Engineer: The target is large ribosomal subunit protein uL5: MENRLKAQYEKEIVPALVDKFNYTSVMQVPKLAKIVLNMGVGDAVTNAKNLDEAVEELTLISGQKPLVTRAKKSIAGFRLREGMAIGAKVDLRGERMYDFLDKLINVSLPRVRDFHGVSTRSFDGRGNYTLGVREQLIFPEINYDNVNRVRGLDIVIVTTADSDEESRELLTQFGMPFAK

The starting design is a 94-residue minibinder: DEEEELEKLREEVLELIERARRLTEFLVELFESRNGNAKEAKDLAEIFQYLLLSMKYRAAFTDDLEEQREIGRQVRRLFRAILKEFRKLLEKNR

Predicted starting complex, target first:
């Protein structure tokens, strides 16, 4: 079954973007490339249980097992040795990417306490957007009773847009609730 | 009052974290454009970005003023480590 947002992109969003930006080829139209979920798993004193909990929570949130990122060098002064875990990352593409975006916009973001919209300033100058989530509890897959600690994560929406303006319009068309 | 001091410090710490992130990105771009050790620069940057990411959410969440002060000290140490490690990489490129 085709994802609702993917169908909307093809039928409604592509034409809207063409009309707004006067693209001459469908190949110019921005699209989602991937969504990356990142958690940091400590600054120098690694608790193995903390890593396992982060991996489990990202798996639940994304539907995909994360890759544990490990230090490729030792950093003097931080007691960080090569091979120590520093993060957990998930790259979502295709159907999982669209499923996650739909859930984020329509289920999770509305659960944010005192929600007033997401920042309009978190673009990187190349059409990529970063959203910070302070509490993983906004995701319905996370069972409050099983949470030992609140964790934040970064969600990076990678697009093929050439500019932040084009990317912002793409995300707006998907329903991203940007603050006024 | 202690709550007001906490919020002021939180914003300062989060700003320092963002500056460290941007410094790291700038240094990677410098290596990509001029020195040719882009792979090693990216490996260093990955470490610092994940450490900063962890500190970001600790700083954003904590209600403990002393913990916030400790995070601030850690961010300043990390800032110095970024400069030190990228300087070492620049010299190694010779």
């Amino acid at each position: 079954m085709e994802n609702r947002l993917k169908a909307q992109y093809e039928k409604e969003i592509v034409p809207a973007l063409v009309d707004k930006f006067n693209y001459t080829s469908v190949m110019q139209v921005p699209k989602l490339a991937k969504i990356v979920l990142n958690m940091g798993v400590g600054d120098a004193v690694t608790n193995a249980k903390n890593l396992d909990e982060a991996v489990e929570e990202l798996t639940l949130i994304s539907g995909q097992k994360p890759l544990v990122t490990r230090a490729k060098k030792s950093i003097a002064g931080f007691r960080l040795r090569e091979g120590m875990a520093i993060g957990a990352k998930v790259d979502l593409r295709g159907e999982r990417m669209y499923d996650f975006l739909d859930k984020l916009i329509n289920v999770s973001l509305p659960r944010v306490r005192d929600f007033h919209g997401v920042s309009t300033r978190s673009f990187d100058g190349r059409g990529n957007y970063t959203l910070g989530v302070r509490e993983q509890l906004i995701f319905p897959e996370i069972n409050y009773d099983n949470v030992n600690r609140v964790r934040g994560l970064d969600i990076v929406i990678v697009t093929t847009a050439d500019s932040d303006e084009e990317s912002r319009e793409l995300l707006t068309q998907f329903g991203m609730p940007f603050a006024k | 009052d202690e709550e007001e001091e906490l919020e002021k410090l939180r914003e300062e710490v989060l700003e320092l974290i963002e500056r460290a992130r941007r410094l790291t990105e700038f240094l990677v771009e410098l290596f990509e454009s001029r020195n040719g050790n882009a792979k090693e620069a990216k490996d260093l940057a990955e470490i610092f970005q994940y450490l900063l990411l962890s500190m970001k959410y600790r700083a954003a969440f904590t209600d403990d003023l002393e913990e916030q002060r400790e995070i601030g000290r850690q961010v300043r140490r990390l800032f110095r480590a970024i400069l030190k490690e990228f300087r070492k990489l620049l010299e190694k490129n010779r």

Where do they meet?

Analyst: The binder's second helix lies across target strands around N38, I86 and D154 and reaches the loop carrying R134. Its third helix meets the target loop containing I75 and F78. All the structures and binding outcomes here are computed, and none is measured.

Engineer: True or false: I to W at binder position 47, with Q to F at 74, is predicted to outperform the starting design.

Analyst: False, it is predicted to underperform badly. In helix 2, I47 nestles among the target's A71, K73, I75 and I86. Tryptophan trades K73 for L80, and binder E46 loses its salt bridge to target K72. In helix 3, F74 leans on target F78, which glutamine only grazed. The indole may be too bulky, but the two mutations aren't separated.

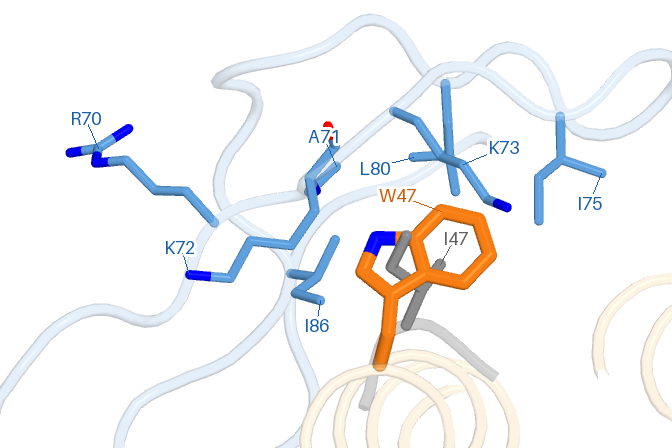
I to W at 47 near target A71, K73, I75, L80 and I86, with the old side chain gray, the new one orange and target residues blue. The close-ups each come from a single predicted structure, whose polar contacts are dashed; the text goes by what most predictions agree on, which may be fewer bonds.

Engineer: Does R to Q at 77 disrupt the modelled association?

Analyst: No, it is essentially unaffected. Glutamine gives up this helix 3 arginine's hydrogen bond to the backbone of target G77 but still rests against target F78, so that bond seems dispensable.

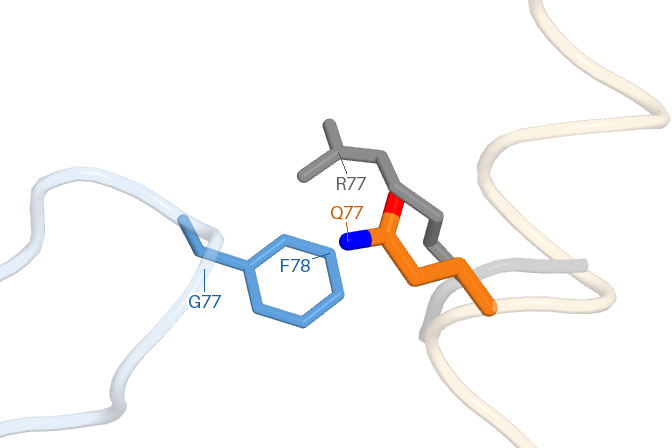
R to Q at 77 beside target G77 and F78.

Engineer: I'm tempted to drop R to K at 22 with Q to I at 74. Would I miss a better binder?

Analyst: No, predicted binding is about the same. Position 22, in helix 1, makes no lasting target contact, and isoleucine at 74 only skims target F78, as glutamine does.

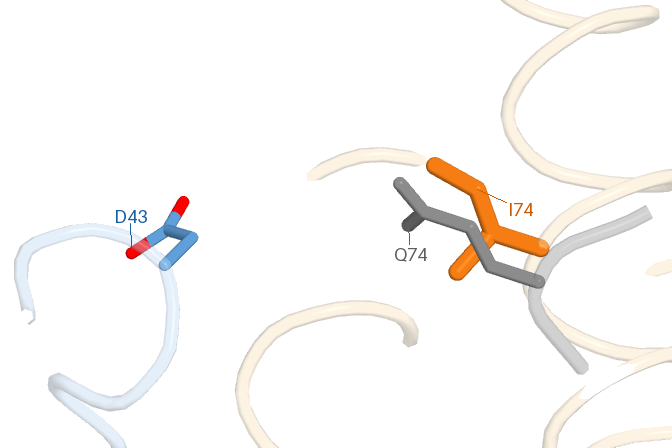
Q to I at 74, shown with target D43.

Engineer: Could I to Y at 47, with L to Y at 51, give a tighter hold?

Analyst: No, the predicted hold is much looser. Like tryptophan, Y47 exchanges target K73 for L80, and binder E46 again loses its bridge to target K72. One turn along, L51 only brushed the target's G42 and L80, whereas tyrosine presses against both, plus D43 and F78. The added rings may crowd the interface.

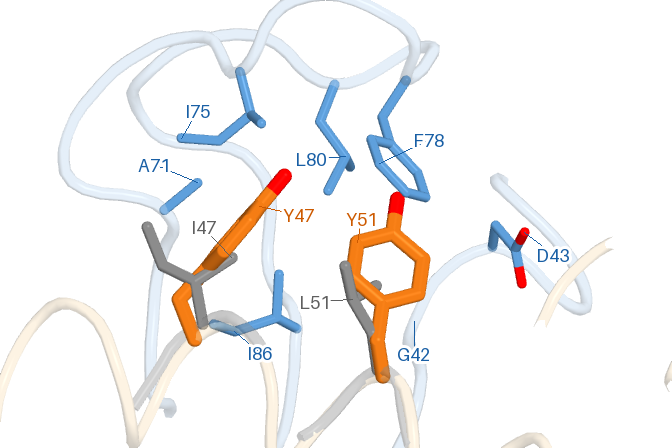
I to Y at 47 and L to Y at 51 among target G42, D43, A71, I75, F78, L80 and I86.

Engineer: What does Y to R at 50 do to predicted affinity?

Analyst: It lowers it sharply. Midway along helix 2, Y50 hydrogen-bonds to target N38 and covers N38, M39, T69, I86 and G87. Arginine keeps the hydrogen bond but loses M39 and G87, and brings a positive charge close to target K89. Lost ring contact and repulsion probably both matter.

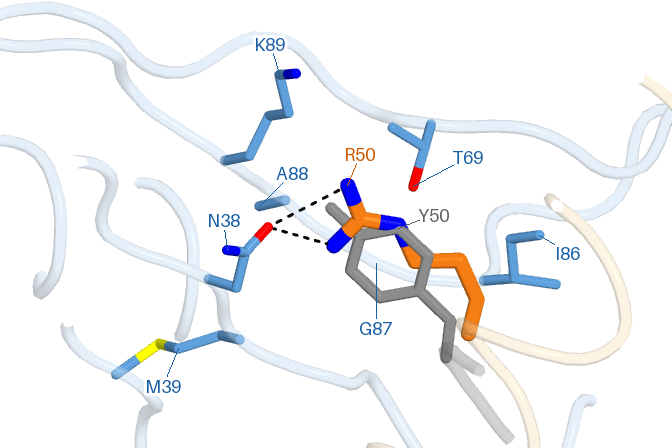
Y to R at 50 against target N38, M39, T69, I86, G87 and K89.

Engineer: True or false: R to K at 21 beats the working design, still our starting sequence, in predicted binding.

Analyst: False, the two tie. This helix 1 arginine has no steady partner on the target, and lysine keeps the charge while just grazing target D154.

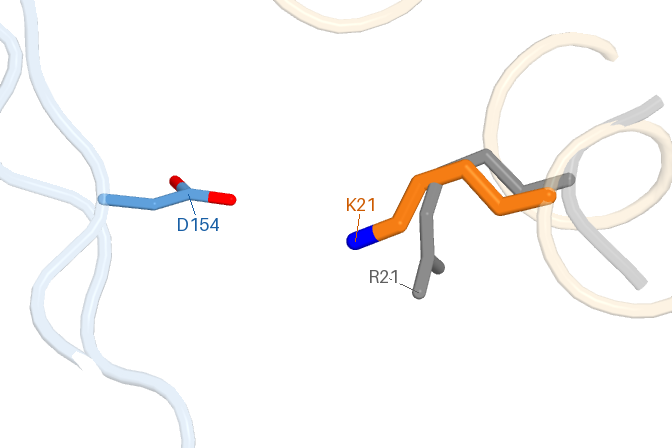
R to K at 21 near target D154.

Engineer: Do E to A at 46 and Y to E at 57 disrupt the association?

Analyst: Yes, severely, in the prediction. Y57 lies against the target's V133, R134, G152 and L153, hydrogen-bonding to D154 and the backbones of V133 and L153. Glutamate abandons that network for a salt bridge to target R149 and contact with R151. Alanine at 46 loses the bridge to target K72. I suspect the tyrosine matters more, but this mutant can't show that.

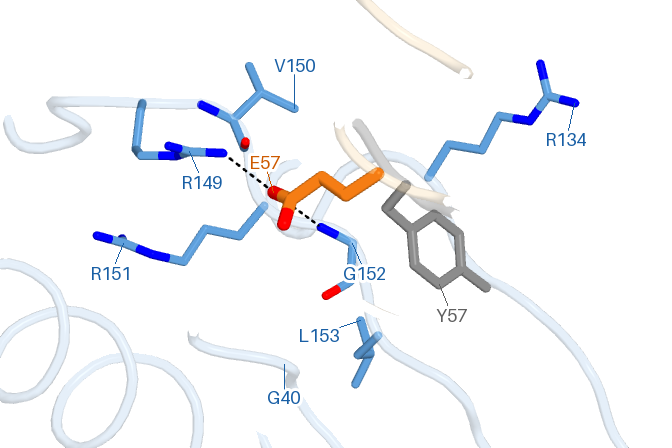
Y to E at 57 near target R134, R149, R151, G152 and L153.

Engineer: If I skip S to D at 54 with L to A at 78, do I miss a better binder?

Analyst: Yes, keep it; it is predicted to bind better and becomes the working design. In helix 2, S54 touched target G40. Aspartate also reaches G42 and hydrogen-bonds to its backbone, despite the like charge of target D43 nearby. In helix 3, the smaller A78 still meets target F78, and binder L51 now settles against that ring too. Either mutation could be responsible. Binder E46 loses its bridge to target K72 here as well, so that bridge looks nonessential.

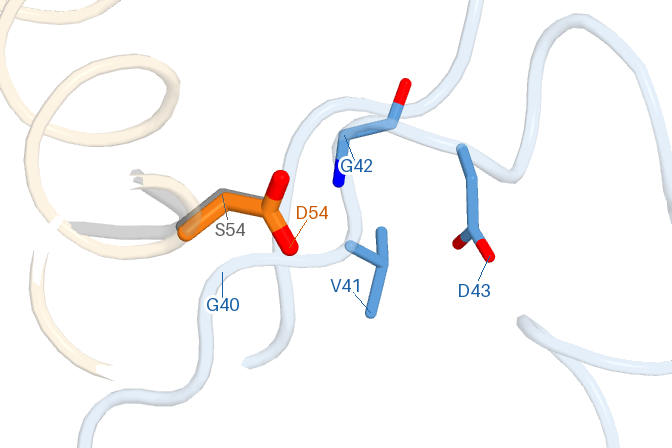
S to D at 54 beside target G40, V41, G42 and D43.

Engineer: Could D to W at 43, with F to L at 48, tighten the hold?

Analyst: No, the modelled hold is far looser. Binder D43, early in helix 2, forms a salt bridge with target K72. Tryptophan lies along K72 and K73 but cannot pair with their charges. Leucine at 48 leaves target I75 for F78, and binder I47 loses target A71 and K73. Together they seem to unsettle the grip on this loop.

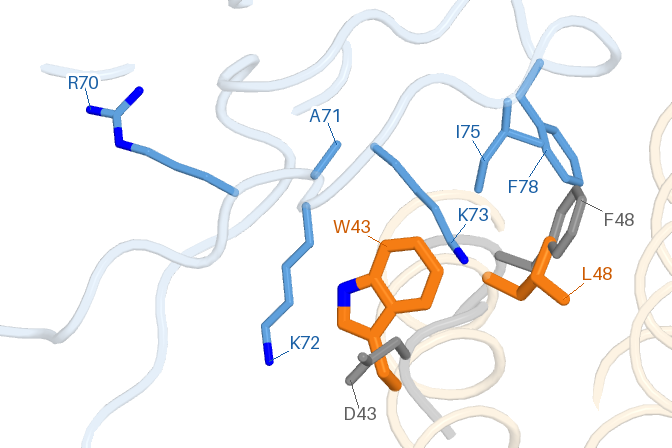
D to W at 43 and F to L at 48 along target A71, K72, K73, I75 and F78.

Engineer: What do A to Y at 60 and A to F at 78 do to affinity?

Analyst: They lower it in the prediction. The rings meet the same partners as the alanines, target R134 from position 60 and target F78 from position 78. Binder F61 gains contact with R134, but binder M55 loses its contact with target F78. Extra bulk may displace a useful neighbour.

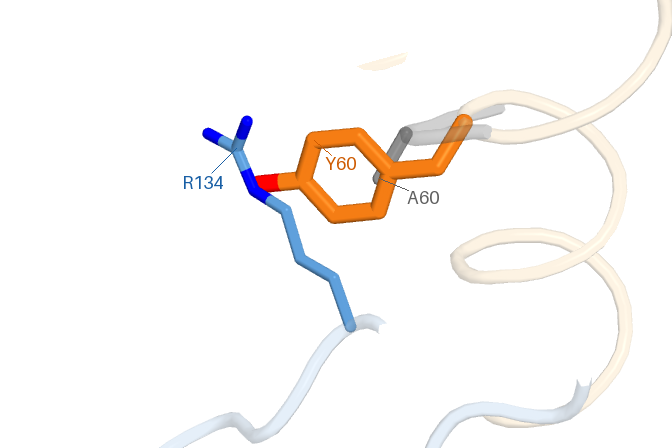
A to Y at 60 beside target R134.

Engineer: True or false: M to V at 55, with F to W at 61, should outperform the working design.

Analyst: False, it is predicted to bind less well. Methionine reaches from helix 2 to target F78, and the shorter valine doesn't. At the helix's end, W61 keeps phenylalanine's contacts with target E135 and V150 and adds R134, including a backbone hydrogen bond. Losing the methionine may outweigh those gains.

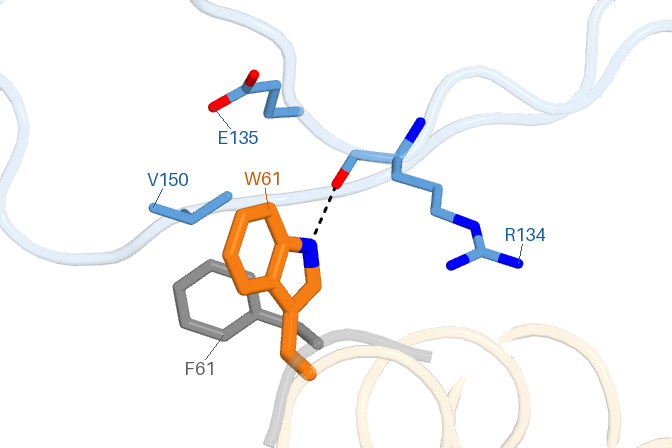
F to W at 61 near target R134, E135 and V150.

Engineer: Does S to R at 33 disrupt the association?

Analyst: No, the predicted association holds steady. Neither side chain at this helix 1 position engages the target, so the added charge has no steady partner there.

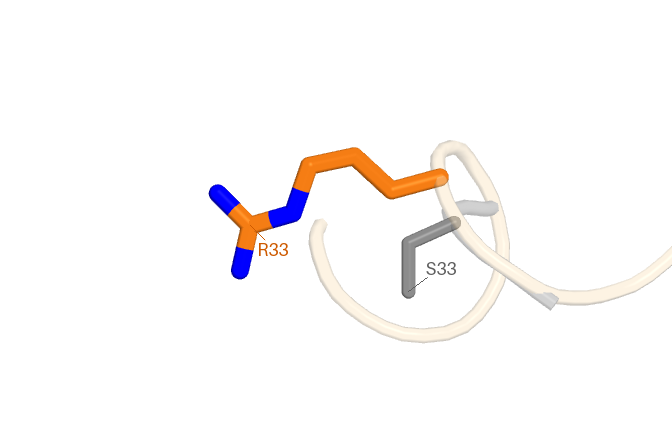
S to R at 33, with no target residue close enough to draw.

Engineer: Would dropping E to A at 46 with M to K at 55 cost me a better binder?

Analyst: No, drop it; predicted binding declines steeply. E46 only skirts the target in the working design, and alanine makes no lasting contact. Lysine at 55 loses methionine's contact with target F78. The binder shifts, separating its D43 from target K72, its L51 from target F78 and its D54 from target G42. A charge replacing a nonpolar contact is a plausible cause, though it isn't tested alone.

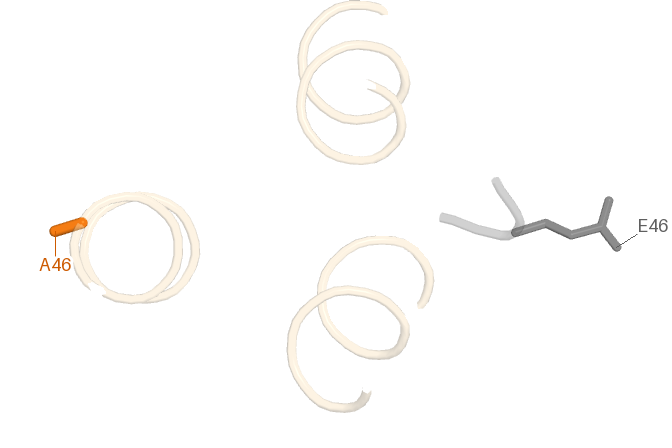
E to A at 46, with the old binder laid onto the new pose and no target residue close enough to draw.

Engineer: Could R to K at 76 give a tighter hold?

Analyst: No, the computed hold stays similar. This helix 3 swap preserves the charge, and neither residue makes steady contact with the target.

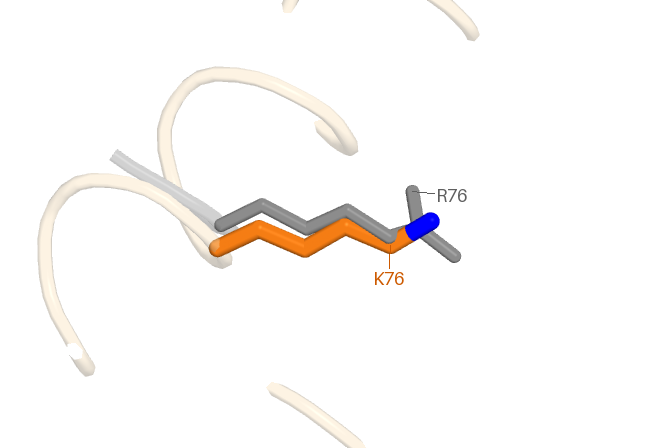
R to K at 76, with no target residue close enough to draw.

Engineer: What does L to V at 53 do to affinity?

Analyst: Predicted affinity falls sharply. L53 extends from helix 2 onto the target's N38, M39, G40 and D154. Valine, one carbon shorter, only brushes G40 and D154. Nonpolar character alone is apparently insufficient without leucine's reach.

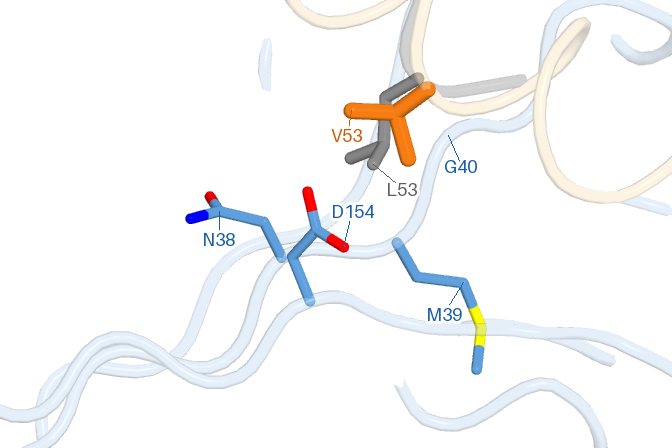
L to V at 53 facing target N38, M39, G40 and D154.

Engineer: True or false: F to Y at 61 is expected to outperform the working design.

Analyst: False, the prediction is a tie. Tyrosine stays against target V150 but lets go of E135, and its hydroxyl finds no hydrogen bond to the target.

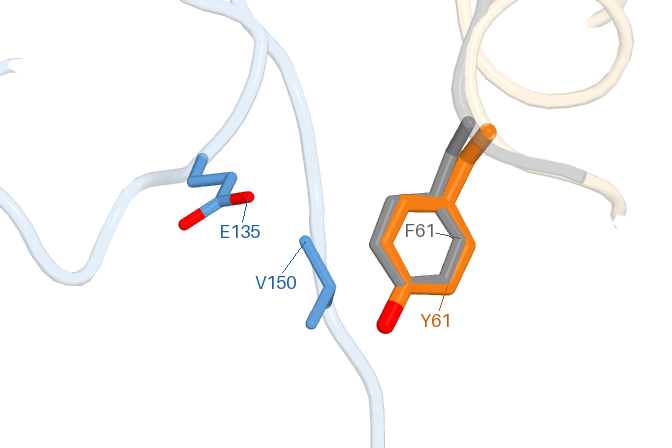
F to Y at 61 beside target E135 and V150.

Engineer: Do L to M at 16 and F to D at 61 disrupt the association?

Analyst: No, the modelled association is about unchanged. Position 16, in helix 1, stays clear of the target. Aspartate gives up the ring's contacts and only grazes target R134 and V150, while the backbone of binder A60 gains a hydrogen bond to R134. A ring seems unnecessary at 61.

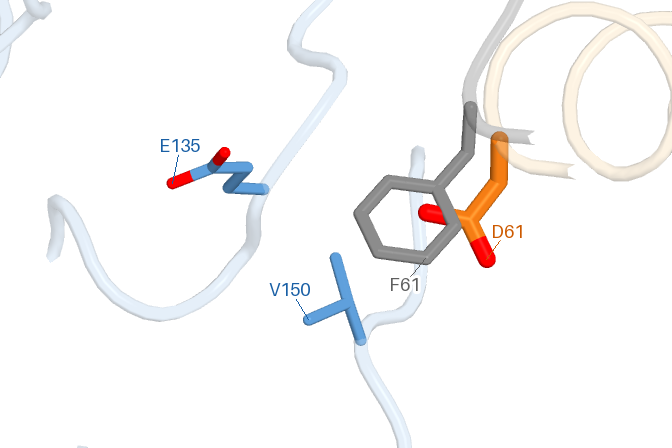
F to D at 61 near target E135 and V150.

Engineer: I'm tempted to leave out F to N at 61. Would I miss a better binder?

Analyst: Yes, it is predicted to bind better and becomes the working design. Asparagine exchanges the ring's contacts with target E135 and V150 for hydrogen bonds to R134, including its backbone. Its neutral amide can both donate and accept, which may suit this loop better than aspartate or the rings do.

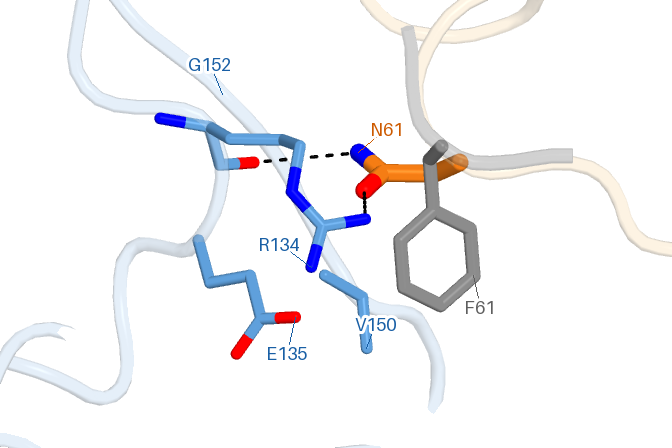
F to N at 61 among target R134, E135, V150 and G152.

Engineer: Which design comes out best overall?

Analyst: The one carrying S to D at 54, L to A at 78 and F to N at 61. It is predicted to bind far better than the start, with a confidently modelled interface.

Its sequence is: DEEEELEKLREEVLELIERARRLTEFLVELFESRNGNAKEAKDLAEIFQYLLLDMKYRAANTDDLEEQREIGRQVRRAFRAILKEFRKLLEKNR

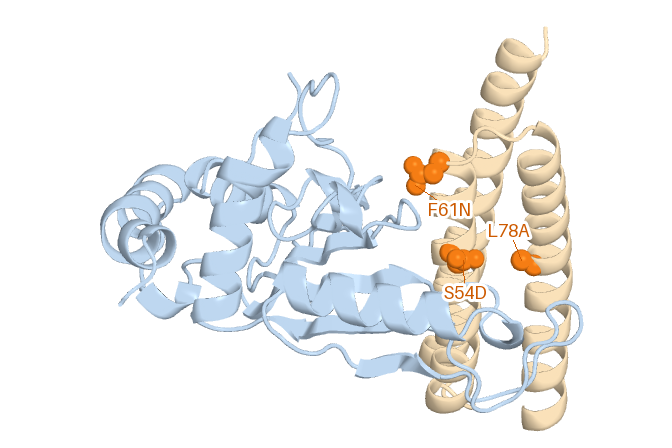
The final complex, with the target pale blue, the binder pale orange and side chains that differ from the start as orange spheres.

Engineer: So what does this target want from a binder?

Analyst: The predictions favor a helix with tyrosine at 50 and leucine at 53 covering the target strand around N38. They also favor asparagine at 61, hydrogen-bonding to target R134. Each of those has support from a single mutation.

Paired mutations suggest the rest. Binder position 43 suits an acid facing target K72, 47 and 48 suit isoleucine and phenylalanine around target I75, and 57 suits a tyrosine bonding to the strand at target D154. Aspartate at 54 reaches the backbone of target G42, while binder L51, M55 and A78 make nonpolar contact with target F78.

The predictions argue against arginine at 50 and a shorter side chain at 53. Less directly, they discourage large rings at 47, 51 and 78, and valine or lysine at 55. The swaps tried away from the interface leave predicted binding about where it is.